# Designing a minibinder against a Gp6-like head-tail connector protein

The target was a Gp6-like head-tail connector protein from Intestinimonas, or possibly one domain of it.

Target sequence: MKLSEILVSDVAEYVREEGDEPLLPHILDAARRYVLDYTGLSAEEADGHADLSIAALAVCADLYDRRTTAITGTIIAENPVVAQILGAHAVNLL

Starting 64-residue minibinder: RRGLFREAIKFAEKILEDKEEYGLSSEDFSEMASIMFEFLENGGSEDEADAFLDDLIEEFLKKR

Predicted complex (target, then binder):
Amino acid sequence: MKLSEILVSDVAEYVREEGDEPLLPHILDAARRYVLDYTGLSAEEADGHADLSIAALAVCADLYDRRTTAITGTIIAENPVVAQILGAHAVNLL
Amino acid sequence: RRGLFREAIKFAEKILEDKEEYGLSSEDFSEMASIMFEFLENGGSEDEADAFLDDLIEEFLKKR
């Protein structure tokens, strides 16, 4: 699945949200922006790497658990899978 | 799609543990995580994914 193709329903299913949570579309949008900003990839380039969608969903879950769209520096420190995926694609590592 | 991302993350965590144990590169991890996600997306069962991951790790170790 491509990063641009993730649906709000995919996020709702993953976090087990049963109702209409108006924050979910904003959470998904924030997670996509975070992945793109961290890696330095364009949206089109990011769509070529399915593992970036895994990272985006994990970011969505963290934002959902905190009920926020504000990303902190702790998500990389607290989620080794996210750190590893994003690090593998980052163009600005040095 | 039911449980797809949970399974994808579960296998990415397994790959990360194996990466550290066997000394695989970050590029190998990323490629393996993507391959596993696509396998699950195409209807691979969890049991099939376990066996597939074992074969995939052996394949990547042979490249070294």

The target's mostly helical site had a hydrophobic middle around Ile54, Leu57 and Val81, bordered by Met1, Glu13, Tyr14, Asp51, Gln84 and His89. The binder met it mainly through its first two helices. All structures and binding effects described here were computed, not measured. Each mutant was built from and compared with the working design, the best one up to that point.

## The Glu13 edge and the hydrophobic middle

The first mutant combined R6K, S26K, F29Y and F37Y. Binder Arg6 had formed a salt bridge with target Glu13 and hydrogen bonds to the Glu13 and Tyr14 backbone. On helix 2, Ser26 had hydrogen-bonded to target Gln84, Phe29 had touched Gln84 and Ile85, and Phe37 had covered Met1, Ala50 and Ile54. The set was predicted to be strongly deleterious. Lys26 and Tyr37 gained backbone hydrogen bonds to target Gly87 and Met1, but Tyr29 lost Ile85 and Lys6 only grazed Tyr14. Positive charge alone probably could not replace arginine's branched hydrogen-bonding group.

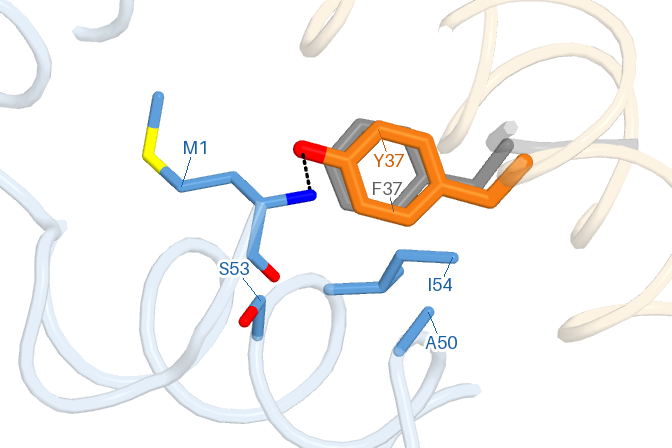
F37Y near target Met1, Ala50, Ser53 and Ile54, with the old side chain gray, the new one orange and target residues blue. Dashes in these pictures mark polar contacts in a single prediction; the description keeps to bonds found in a majority of the models.

Next came R6L, L16R and E38Q. Binder Arg6 had held target Glu13, Leu16 had rested on Pro80, Val81 and Gln84, and Glu38 had brushed Ala50. This mutant was expected to be a weaker binder. Leu6 kept only target Tyr14, and Arg16 lost Val81. The binder's Arg1 and Arg2 picked up target Glu13 and Tyr14, perhaps cushioning the loss.

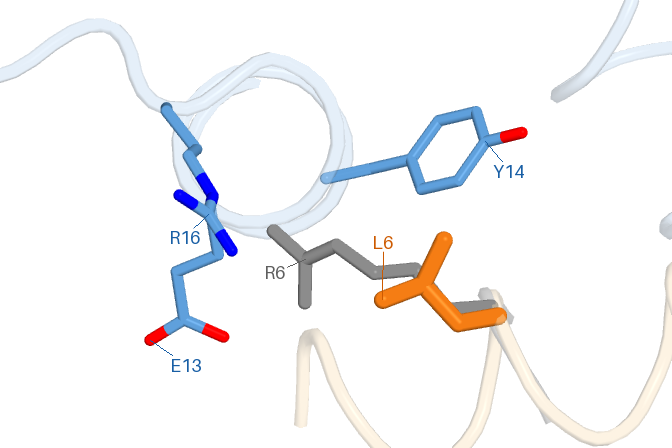
R6L beside target Glu13, Tyr14 and Arg16.

F5L, R6H and S30Y replaced the same arginine along with binder Phe5, which had nestled among target Met1, Asp10, Tyr14, Ser53 and Leu57, and binder Ser30, which had hydrogen-bonded to Asp51 and His89. The prediction was strongly deleterious. No reliable bound arrangement emerged, so contacts could not assign the blame.

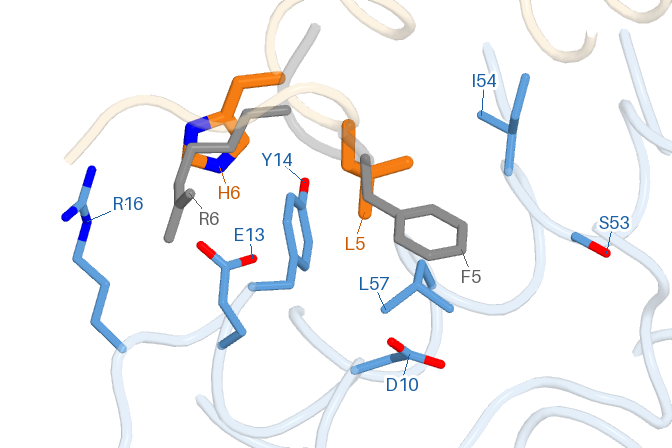
F5L and R6H laid onto the earlier pose, near target Glu13, Tyr14, Arg16 and Leu57.

The starting design then received I9F, E27Q and F37M. Binder Ile9 had touched target Tyr14 and Ile54, Phe37 had covered Met1, Ala50 and Ile54, and Glu27 had no lasting partner. Predicted to be beneficial, this set became the working design. Phe9 left target Tyr14 and spanned Ile54, Ala58, Asn79 and Val81, while Met37 kept Ala50 and Ile54. Binder Ser34 also gained a hydrogen bond to the target's Ala50 backbone. The ring plausibly filled the hydrophobic middle better, although its effect was not isolated.

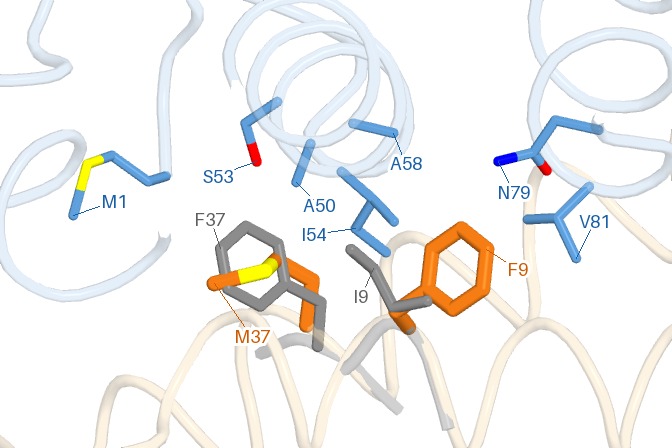
I9F and F37M with target residues including Ala50, Ile54, Ala58, Asn79 and Val81.

Another mutant carried R1M, F5M and L16Y. Binder Arg1 had skimmed target Glu13, Phe5 had sat beside Asp10 and Tyr14, and Leu16 had covered Pro80, Val81 and Gln84. A weaker binder was expected. Tyr16 retained its partners, Met5 exchanged target Asp10 for Ile54, and binder Phe9 and Ser34 lost target Asn79 and Ala50, respectively. A flexible methionine may have seated helix 1 less well than the ring.

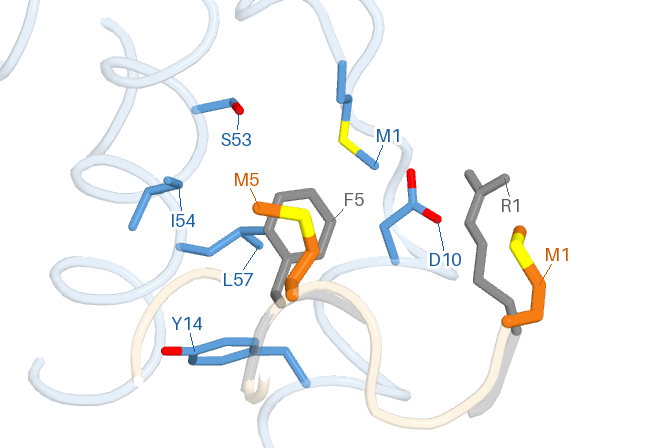
F5M and R1M with target Met1, Asp10, Tyr14, Ser53, Ile54 and Leu57.

F5H, E13L and E38L altered that same ring, plus binder Glu13, which had touched target Val81, and binder Glu38, which had touched Ala50. Together they were predicted to be highly deleterious. The binder could not be placed with confidence. Histidine's polarity might have suited the surface around target Leu57 poorly, but that remained a guess.

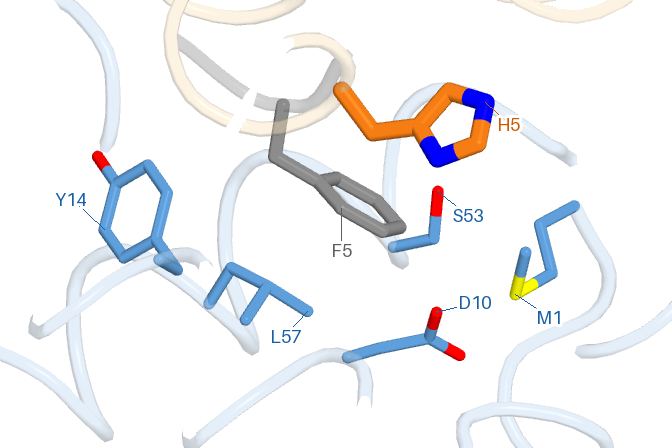
F5H laid onto the earlier pose, among target Met1, Asp10, Tyr14, Ser53 and Leu57.

## The Val81 and Gln84 helix

Among D18K, S26K and I35R, only S26K replaced a steady contact, the hydrogen bond to target Gln84. The mutant was expected to be a stronger binder, and all three mutations were kept. Lys26 lay along target Gln84, Gly87 and Ala88, binder Lys19 now hydrogen-bonded to Gln84, and binder Ala12 met Ile54. Lysine's long side chain may have covered this rim better, though the other mutations could have contributed indirectly.

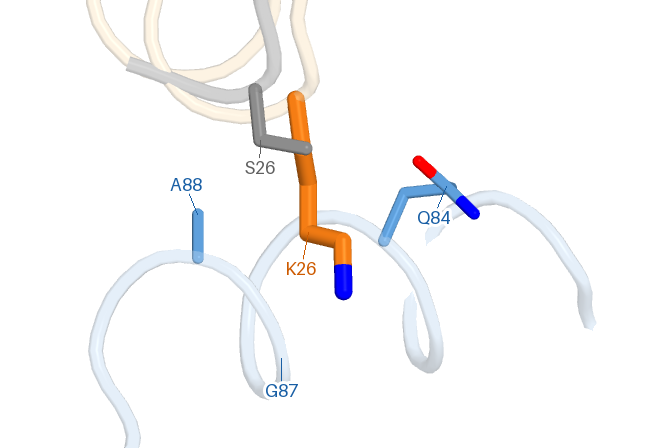
S26K beside target Gln84, Gly87 and Ala88.

E13Q, E38N, L53V and R64Q followed. Binder Glu13 had touched target Val81 and Glu38 had touched Ala50, while the binder's Leu53 and Arg64 had no steady partners. The combination was predicted to be beneficial and was carried forward. Gln13 kept target Val81, and Asn38 only brushed Met1 and Ala50. The contacts did not explain the gain, but removing negative charges beside nonpolar surface might have lowered the cost of shedding water.

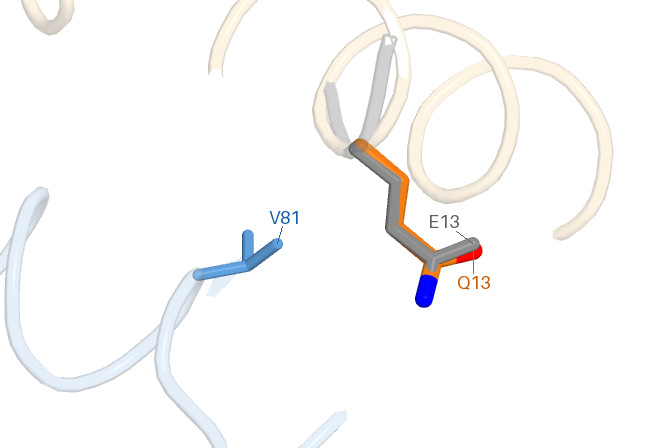
E13Q beside target Val81.

E17A, E20Q and K63R involved little of the interface, since only binder Glu20 had made even a glancing contact, with target Gln84. The predicted effect was roughly neutral, and the working design stayed unchanged. None of the new residues engaged the target steadily, which probably explained the result.

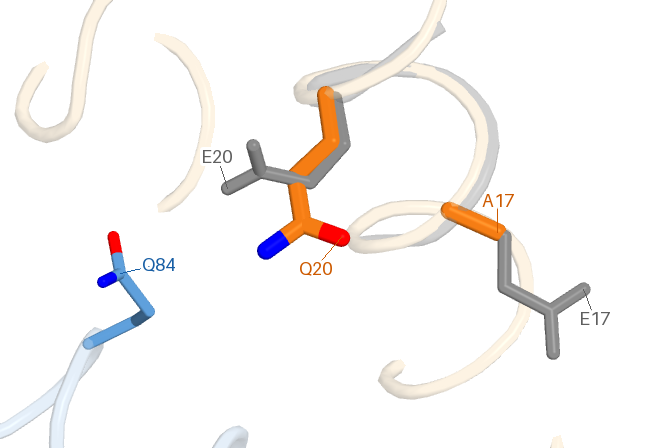
E20Q and E17A with target Gln84.

The next mutant had R2I, L16E and E41Q. Binder Arg2 had grazed target Glu13, Leu16 had covered Pro80, Val81 and Gln84, and Glu41 had hydrogen-bonded to the Met1 backbone. It was expected to be a much weaker binder. Ile2 and Gln41 preserved their contacts, while Glu16 lost target Gln84. A carboxylate against nonpolar Pro80 and Val81 was a likely cost, and Gln41 may also have given up attraction to the target's amino terminus.

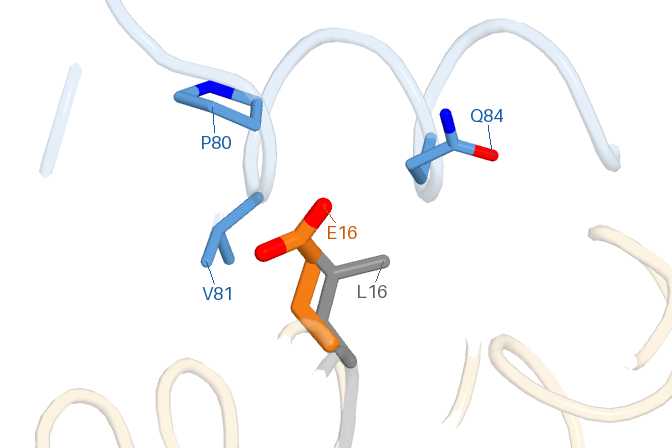
L16E against target Pro80, Val81 and Gln84.

## Around Ile54 and Asp51

F9L, S30E and E41A changed binder Phe9 in the hydrophobic middle, Ser30 at target Asp51 and His89, and Glu41 at target Met1. They were predicted to be strongly deleterious. The binder shifted, Leu9 gained target Tyr14 but lost Ile54 and Asn79, and Ala41 let go of Met1. Glu30 lacked serine's hydrogen bonds and sat near target Asp51, suggesting charge repulsion on top of poorer packing.

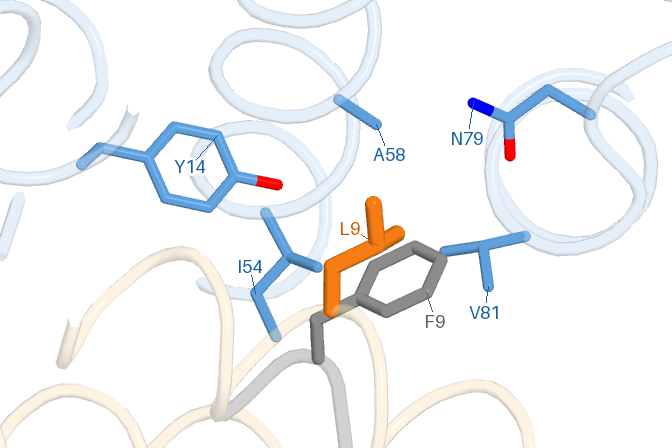
F9L among target Tyr14, Ile54, Ala58, Asn79 and Val81.

F9E, A12W and Q13S all fell on helix 1, where Phe9 had bridged target Ile54 and Val81, Ala12 had touched Ile54, and Gln13 had touched Val81. The expectation was a weaker binder. Glu9 hydrogen-bonded to target Tyr14, Ser13 disengaged, and binder Arg6 lost its bonds to target Glu13. Trp12 covered target Tyr14, Ile54 and Val81, perhaps partly replacing the missing ring.

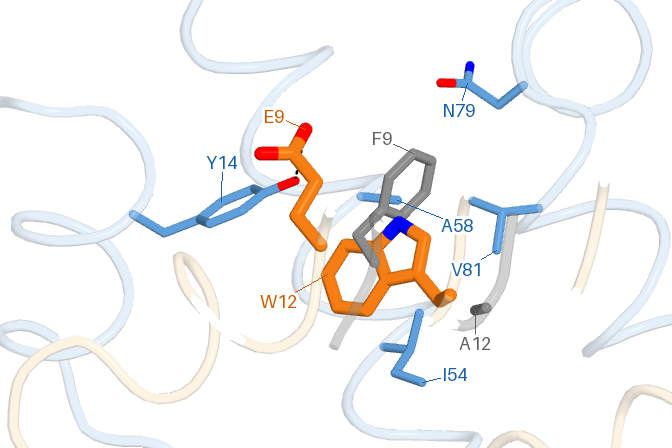
F9E and A12W with target Tyr14, Ile54, Ala58, Asn79 and Val81.

Then came R6L, E20Y and S30Y. Binder Arg6 had paired with target Glu13, Glu20 had skimmed Gln84, and Ser30 had bonded to Asp51 and His89. This set was predicted to be highly deleterious and gave no trustworthy pose. R6L had appeared in a milder loss, whereas both S30Y mutants lacked a pose, so crowding by tyrosine was a reasonable but unproven suspect.

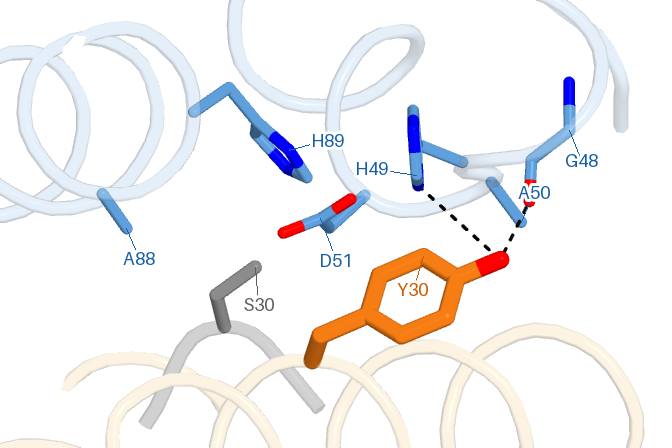
S30Y near target Gly48, His49, Ala50, Asp51, Ala88 and His89.

R6H, A8I, K26L and M37F were made together. Binder Arg6 had held target Glu13, Ala8 and Met37 had touched Ile54, and Lys26 had lain along Gln84, Gly87 and Ala88. A much weaker binder was expected. Ile8 and Leu26 kept their partners and Phe37 added target Met1 and Ser53, but His6 merely brushed Tyr14. Losing arginine's polar bonds seemed the likeliest cost, though extra bulk near target Ile54 could also have mattered.

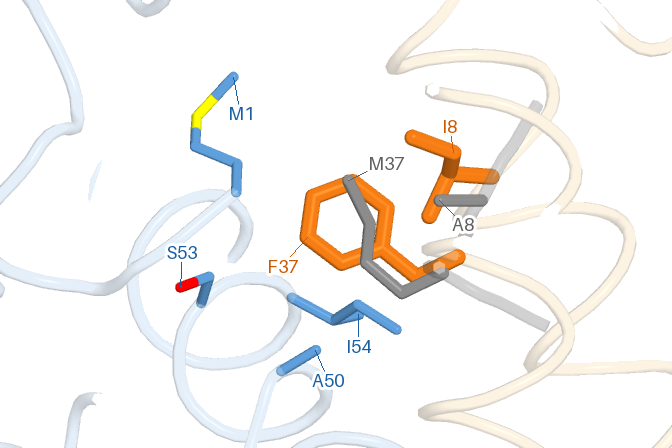
M37F and A8I with target Met1, Ala50, Ser53 and Ile54.

In the mutant with L4F, A8S and Q27F, the replaced Ala8 had rested on target Ile54, while binder Leu4 and Gln27 had only grazed target Met1 and Ala88. The mutations were predicted to be strongly deleterious. Phe4 settled against target Met1, Ser8 still met Ile54, and Phe27 stayed marginal. Binder Phe9 lost target Ala58, and Lys26 lost Gln84 and Gly87. A hydroxyl against Ile54 may have been unfavorable, but these changes only partly explained so large a drop.

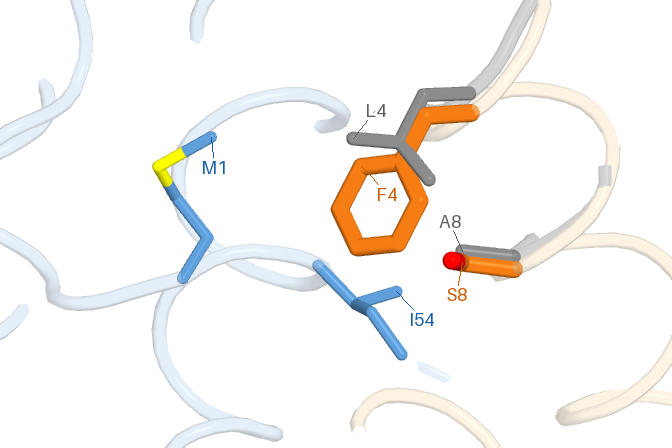
A8S and L4F beside target Met1 and Ile54.

K19Y, K26Y and S34L replaced two binder lysines that had contacted target Gln84 and a serine that had hydrogen-bonded to both the backbone and side chain of target Asp51. This mutant was expected to be a far weaker binder, and its placement was uncertain. Leucine's side chain could not supply hydrogen bonds, a plausible cause, although the tyrosines could not be cleared.

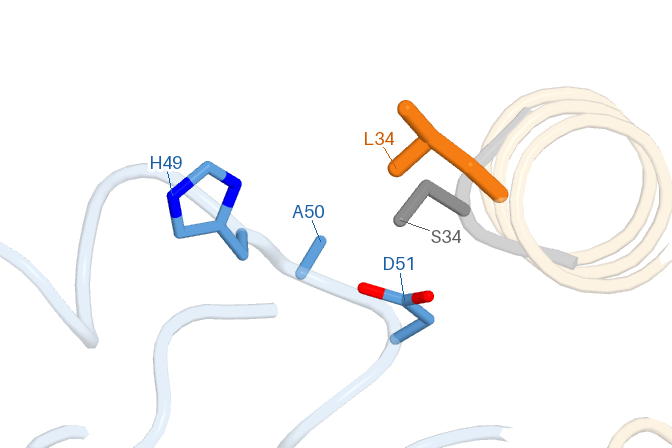
S34L near target His49, Ala50 and Asp51.

## The whole interface

The best design carried I9F, E13Q, D18K, S26K, E27Q, I35R, F37M, E38N, L53V and R64Q. It was expected to be a much stronger binder than the start, with a confidently predicted interface.

Final sequence: RRGLFREAFKFAQKILEKKEEYGLSKQDFSEMASRMMNFLENGGSEDEADAFVDDLIEEFLKKQ

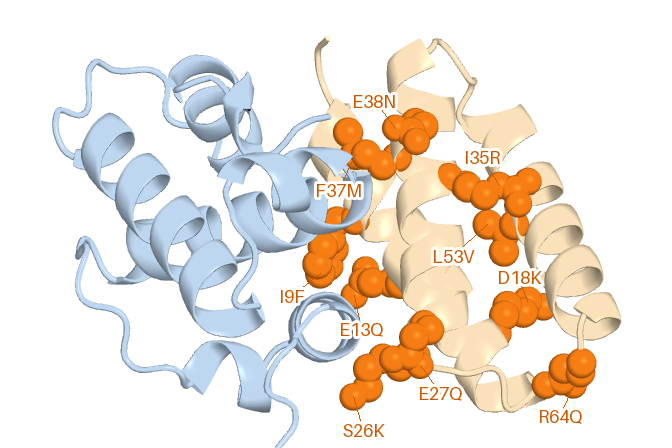
The final complex, with the target pale blue, the binder pale orange and side chains that differ from the start as orange spheres.

The predictions favored a nonpolar binder face: phenylalanines at 5 and 9, alanine at 8 and methionine at 37 against target Ile54, leucine at 16 over Pro80 and Val81, and phenylalanine at 29 on Ile85. Around it they favored specific polar partners: binder Arg6 for target Glu13, small serines at 30 and 34 for Asp51, Glu41 for Met1, and lysines at 19 and 26 along the Gln84 helix.

They disfavored mutants that replaced binder Arg6 or Phe5, put charge at binder positions 9 or 16, or introduced bulky or acidic residues beside target Asp51. Because mutations always came in groups, each of these single-position preferences remained an inference.